Q: The target is a GIY-YIG domain-containing protein from Beijerinckiaceae.

Target sequence: MKGEARKAAIAAYKERKVVGGVYLVRCDASGEVWVGQWTNIETIQARLWFTLRHGASPKKDLLEAWRRHGESHFSFEILEKVDEETSSHFLAAILKERASYWRAKLGANSI

Starting minibinder: SSSSSSSRRRRRRRRLRRLLRRQLRRLRRQLRRFIRRFAARNRERPFSPEEREEFDTAVRGALAEIRELERLIAAQ

In silico complex, binder last:
Amino acid sequence: MKGEARKAAIAAYKERKVVGGVYLVRCDASGEVWVGQWTNIETIQARLWFTLRHGASPKKDLLEAWRRHGESHFSFEILEKVDEETSSHFLAAILKERASYWRAKLGANSI
Amino acid sequence: SSSSSSSRRRRRRRRLRRLLRRQLRRLRRQLRRFIRRFAARNRERPFSPEEREEFDTAVRGALAEIRELERLIAAQ
Repeated sequence: MKGEARKAAIAAYKERKVVGGVYLVRCDASGEVWVGQWTNIETIQARLWFTLRHGASPKKDLLEAWRRHGESHFSFEILEKVDEETSSHFLAAILKERASYWRAKLGANSI
Repeated sequence: SSSSSSSRRRRRRRRLRRLLRRQLRRLRRQLRRFIRRFAARNRERPFSPEEREEFDTAVRGALAEIRELERLIAAQ
């Protein structure tokens, strides 16, 4: 019982160290924008750029734009961070809602 | 300090209770904020069935954790 409580507290603390957020990818050659969300905003750009460079992205429209215009026309920015103290119970729902808000506001494609 | 083994056990229990109570207060605060946030969003545009289920799942999970923390605190 007591060991279980300590494990739960430690797990919740470790999850707090990872910051989730909503991000924007923009192609300045076409004006196209995409909004996505991820549980670790520190790693998502590198992960996404790697998949695009290798033609492995599951997002067909983003990959087609990447191939047409070239990497030099693409930029990445963080639109919103979720408070790092946010419990994992709420993170997925908050990220989905914030990504939906930004997507509608910017007329953006989904990632 | 003139601490005995029973004194050390009492201090450990008090410290654990304080840690658990801190976690409980924090989770309760976050749940209240989460409900307020999504209630405000629902006023702007009513939830779809999927959005409602996602909200309900998050609240249920948080309430279950709150109940477990309460149980653990009571067992100290």

A: All structures and binding changes here are computational predictions, not laboratory measurements.

Q: The binder's Q30 hydrogen-bonds to the backbone of the target's E85 and S87 and rests against T86 and F90. Is Q30->W predicted to be deleterious to binding?

A: Yes, severely. The mutant has no reliable placement on the target. Tryptophan probably cannot reproduce the amide's hydrogen bonds, and its bulk may crowd the loop.

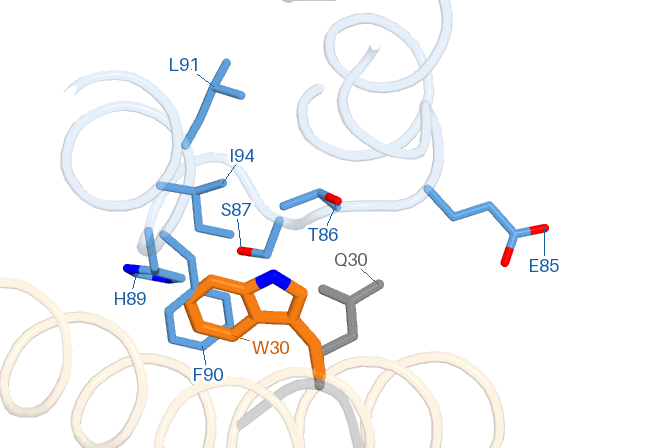
Q30->W overlaid on the parent pose near the target's E85, S87 and F90, with the old side chain gray, the new one orange and target residues blue. Only one of the repeated predictions is pictured each time, with dashes for its possible hydrogen bonds; the text follows the consensus of the predictions, so the two can differ.

Q: The binder's R37 sits near the target's R98, another positive charge. Sort R37->H into one of three bins: stronger binder, weaker binder, or no change.

A: Stronger binder, by prediction. The pose shifts, and H37 lies against the target's E97 and hydrogen-bonds to it. That bond and reduced repulsion may both help in this setting. This mutant becomes the parent sequence.

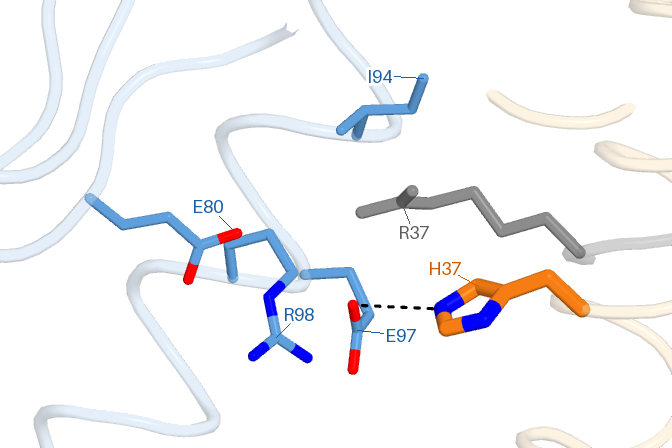
R37->H with the target's I94, E97 and R98.

Q: The binder's L31 and F34 both touch the target's F90, F34 also meets A93 and I94, and E54 forms a salt bridge with the target's K96. Is predicted binding lower or higher after L31->K + F34->Q + E54->Q?

A: Much lower, with no dependable bound arrangement. Polar groups facing a hydrophobic patch are a likely cause, but the salt bridge is given up too, so the blame cannot be divided.

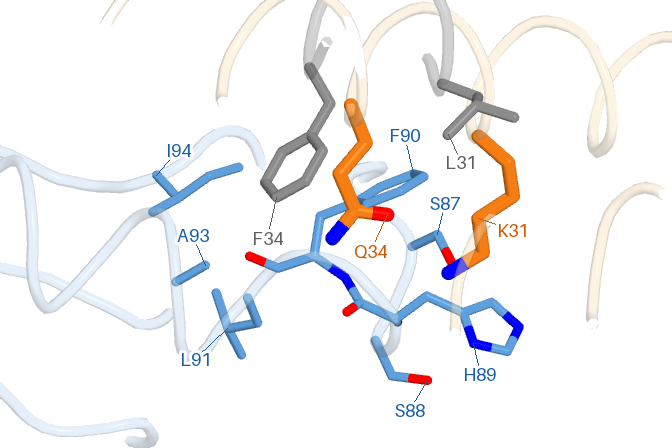
F34->Q and L31->K overlaid on the parent pose around the target's F90, A93 and I94.

Q: The binder's L20 and Q23 make no lasting target contact, while E54 pairs with the target's K96. Is L20->F + Q23->P + E54->L expected to be deleterious?

A: No; it is predicted to be advantageous. L54 nestles against the target's A92, A93 and K96, and the binder's E50 and E51 now lean on K96 too. F20 and P23 stay out of the interface. Leucine plausibly suits the small alanines and lysine's hydrocarbon stem, though its effect is not isolated. All three mutations enter the parent sequence.

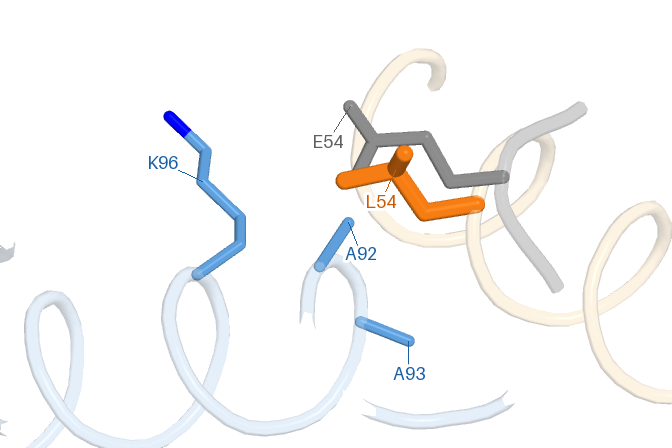
E54->L with the target's A92, A93 and K96.

Q: The binder's L31 touches the target's F90, E50 forms a salt bridge with K96, and E65 hydrogen-bonds to H89. Which bin fits L31->F + E50->S + E65->G?

A: A far weaker binder in the prediction, with no trustworthy pose. Losing the polar partners, crowding F90 or loosening the second helix with glycine could each contribute.

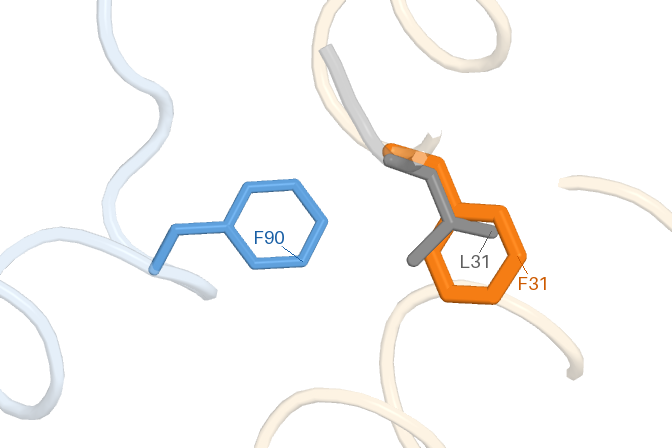
L31->F with the target's F90.

Q: The binder's F34 covers the target's F90, A93 and I94, and E50 pairs with K96. Does modelled binding fall or rise after F34->Y + E50->R?

A: It falls sharply. Y34 keeps the same neighbors, and R50 still touches K96, but without the salt bridge. The reversed charge may be costly, as may a hydroxyl in a nonpolar site; this mutant cannot separate them.

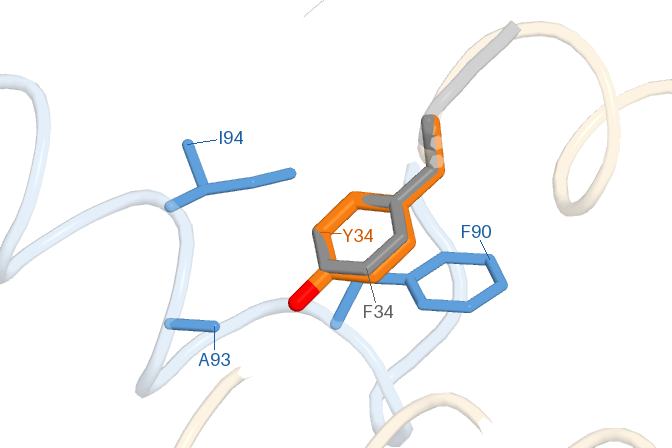
F34->Y with the old binder overlaid on the new pose, beside the target's F90, A93 and I94.

Q: The binder's F34 and A62 both contact the target's F90, and A62 also meets H89. Is F34->A + A62->K predicted to harm binding?

A: Yes, greatly, and no convincing complex emerges. Alanine probably leaves a gap where the ring sat, while lysine brings length and charge to a close contact. Either might be enough.

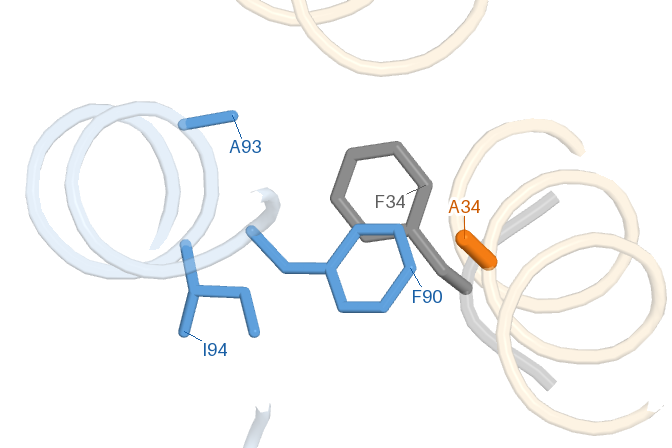
F34->A overlaid on the parent pose near the target's F90, A93 and I94.

Q: The binder's G61 only grazes the target's H89. Is G61->L a stronger binder, a weaker binder, or no change?

A: A weaker binder, as modelled. L61 still hardly reaches H89. The binder's L27 gains contact with that histidine, but E65 loses its hydrogen bond to it, so the added bulk seems to disturb a useful interaction.

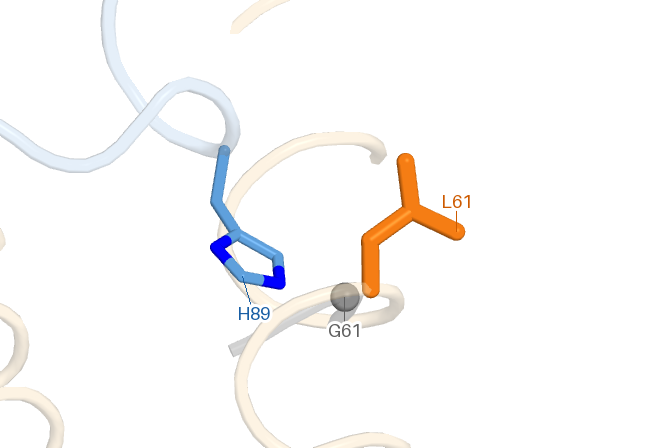
G61->L with the target's H89.

Q: The binder's L27 rests on the target's F90, R41 forms a salt bridge with E97, and G61 skims H89. Is computed binding lower or higher after L27->Q + R41->H + G61->T?

A: Far lower, and the binder's position becomes uncertain. Weaker hydrophobic cover for F90 and a branched side chain near H89 are plausible causes, but no mutation can be singled out.

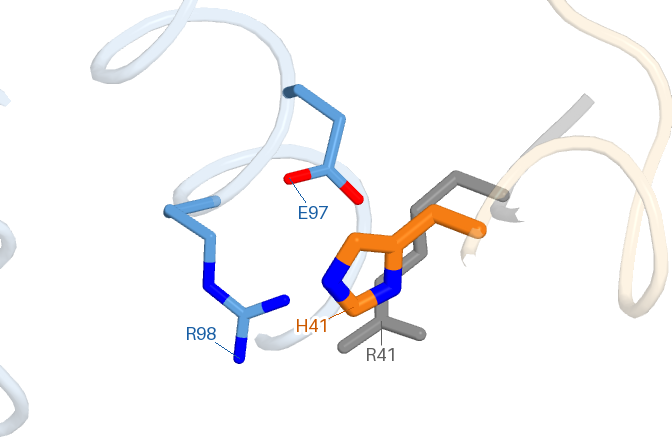
R41->H overlaid on the parent pose near the target's E97 and R98.

Q: The binder's F34 lies across the target's F90, A93 and I94. Is F34->D alone deleterious in the prediction?

A: Yes, strongly; no credible pose remains. Aspartate is short and charged, so it probably leaves the patch uncovered and is costly to bury.

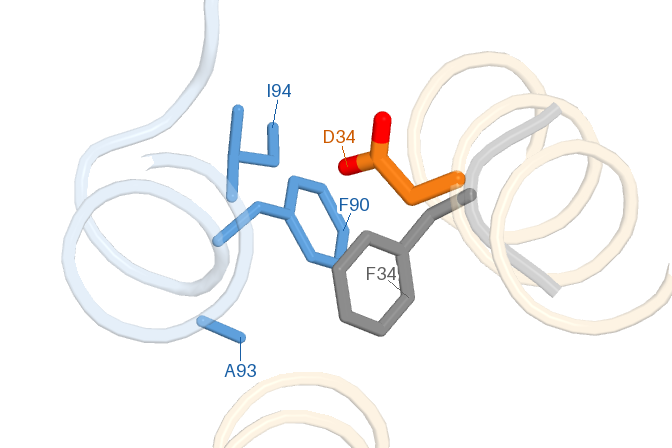
F34->D overlaid on the parent pose near the target's F90, A93 and I94.

Q: Starting again from F34 on that patch, which bin does F34->R belong in?

A: A much weaker predicted binder. R34 reaches the target's F90 and I94, but the pose shifts. The binder's L27 and Q30 lose F90, and F38 loses A93. Arginine's long stem apparently cannot replace a nonpolar ring that helps seat its neighbors.

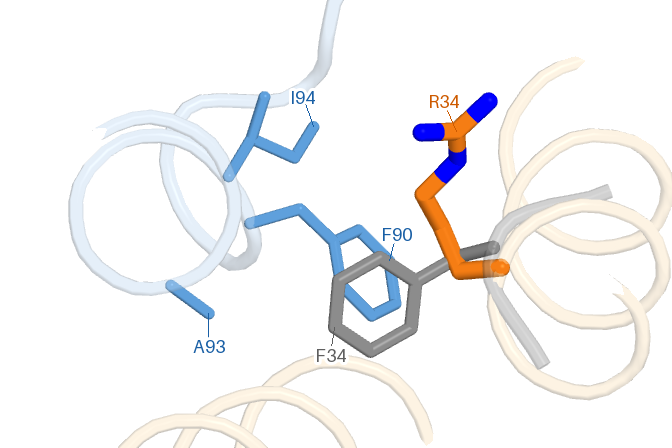
F34->R with the target's F90, A93 and I94.

Q: The binder's A58 sits against the target's F90. Is predicted binding lower or higher after A58->S?

A: Neither; essentially the same. S58 keeps that contact and adds a hydrogen bond to the backbone of the target's H89. The bond may only repay the cost of taking a hydroxyl out of water. The parent sequence keeps alanine.

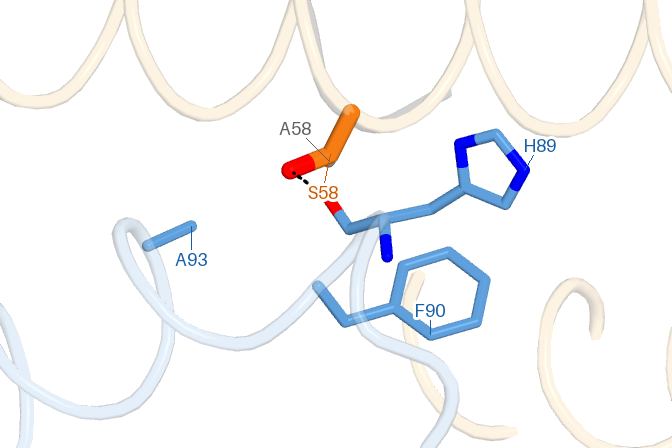
A58->S with the target's H89, F90 and A93.

Q: The binder's E51 touches the target's K96 and hydrogen-bonds to S100, L54 meets A92, A93 and K96, and A62 meets H89 and F90. Is E51->A + L54->A + A62->V expected to be deleterious?

A: Yes, heavily, and the binder finds no reliable seat. The alanines presumably give up contact around K96 while valine adds bulk near F90, but their shares are unknown.

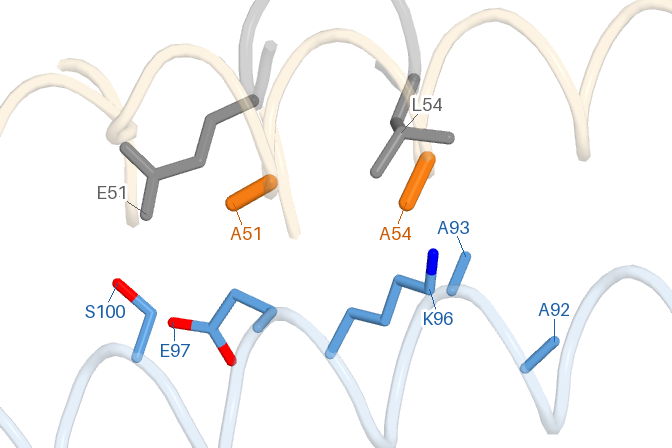
L54->A and E51->A near the target's A92, A93, K96 and S100.

Q: The binder's R41 forms a salt bridge with the target's E97, and E51 contacts K96 and S100. Sort R41->T + E51->Q: stronger, weaker, or no change.

A: A stronger binder, the prediction says. T41 still touches E97, while Q51 only brushes K96, E97 and S100. A salt bridge and a hydrogen bond are lost, so the contacts do not explain the gain. Both mutations join the parent sequence.

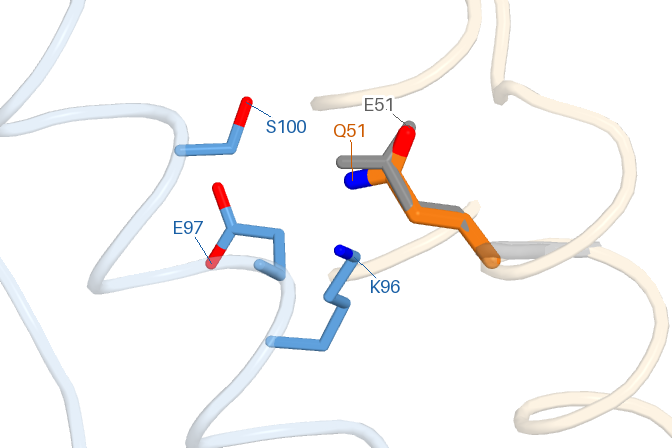
E51->Q with the target's K96, E97 and S100.

Q: The binder's F38 contacts the target's A93, I94 and E97, R45 hydrogen-bonds to S100, and L54 lies against A92, A93 and K96. Is modelled binding lower or higher after F38->N + R45->A + L54->Q?

A: Lower. N38 and A45 make no lasting contact, and Q54 keeps only A93. The pose shifts, separating the binder's F34 from I94, T41 from E97 and E50 from K96. Reduced hydrophobic contact is a likely contributor, though the lost hydrogen bond may matter too.

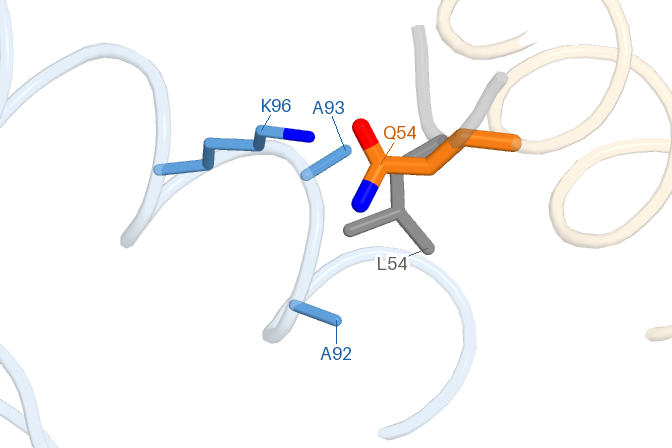
L54->Q with the target's A92, A93 and K96.

Q: The binder's A62 rests against the target's H89 and F90. Is A62->V on its own predicted to be deleterious?

A: Yes, very much so. V62 touches the same residues, but the binder's L27 loses F90. The space seems too tight for a branched side chain, which could also account for the earlier triple mutant containing V62.

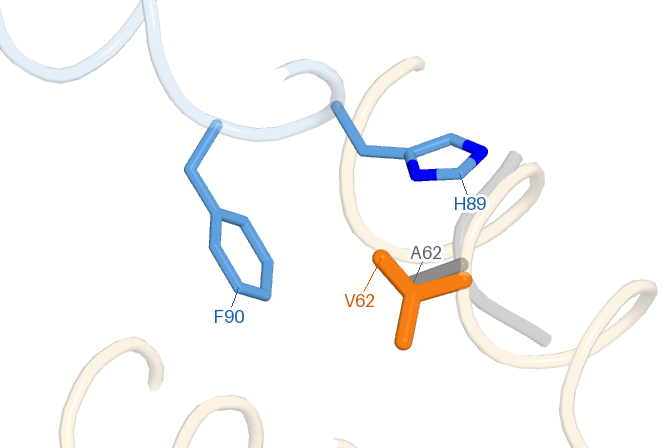
A62->V with the target's H89 and F90.

Q: The binder's T41 touches the target's E97, A58 touches F90, and E70 has no consistent partner on the target. Which bin suits T41->R + A58->G + E70->R?

A: Weaker binder, as computed. R41 touches E97 but comes near the target's positive R98, G58 scarcely meets H89 and F90, and R70 stays clear. The binder's Q30 also loses T86. Repulsion and the missing methyl group are both plausible costs.

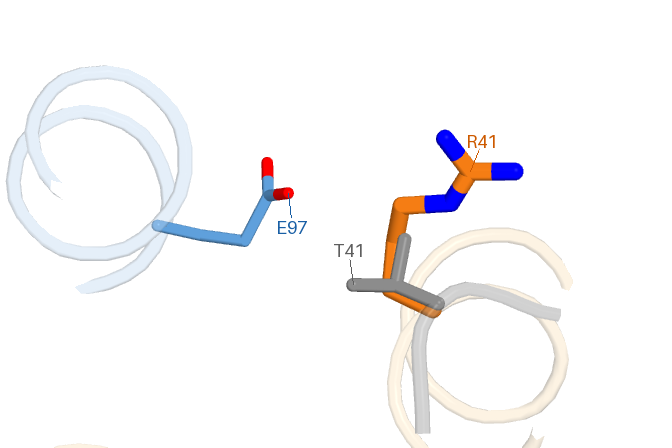
T41->R with the target's E97.

Q: The binder's H37 hydrogen-bonds to the target's E97. Is predicted binding lower or higher after H37->R?

A: Neither; about the same. R37 touches I94 and forms a salt bridge with E97, though it is again near R98. The binder's R26 gains a salt bridge and a backbone hydrogen bond with the target's E85. These gains may offset the repulsion, so histidine's earlier advantage appears to depend on its surroundings. The parent sequence keeps H37.

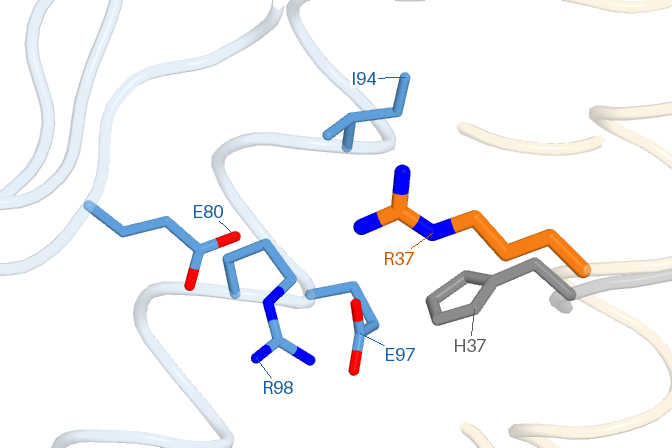
H37->R with the target's I94, E97 and R98.

Q: Which design comes out best overall?

A: The one carrying L20->F + Q23->P + R37->H + R41->T + E51->Q + E54->L. It is predicted to bind far better than the start, and its interface is modelled with confidence.

Final sequence: SSSSSSSRRRRRRRRLRRLFRRPLRRLRRQLRRFIRHFAATNRERPFSPEQRELFDTAVRGALAEIRELERLIAAQ

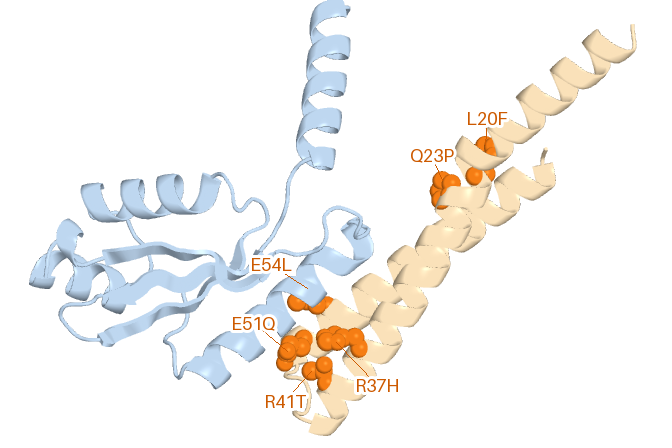
The final complex, with the target pale blue, the binder pale orange and side chains that differ from the start as orange spheres.

Q: What does this target want from a binder?

A: The predictions favor hydrophobic cover for the target's F90, A93 and I94, supplied by the binder's L27, L31, F34 and F38. The clearest case is F34, where either charge is very costly; the others change only in combinations. Leucine at binder position 54 appears to extend that cover to the target's A92 and K96.

Where the second helix passes the target's H89 and F90, small side chains are favored: alanine or serine at binder position 58, glycine at 61 and alanine at 62.

Around this core, the best design uses polar partners: Q30 for the backbone of the target's E85 and S87, E65 for H89, E50 for K96 and R45 for S100. Of these, only Q30 is changed alone. Near the target's E97, histidine and arginine both serve at binder position 37 in the final setting, while threonine at 41 and glutamine at 51 are favored as a pair.

The predictions argue against charge on the hydrophobic patch, tryptophan at binder position 30 and extra bulk at 61 or 62. They also give no reason to assume that an added hydrogen bond or salt bridge will by itself improve binding.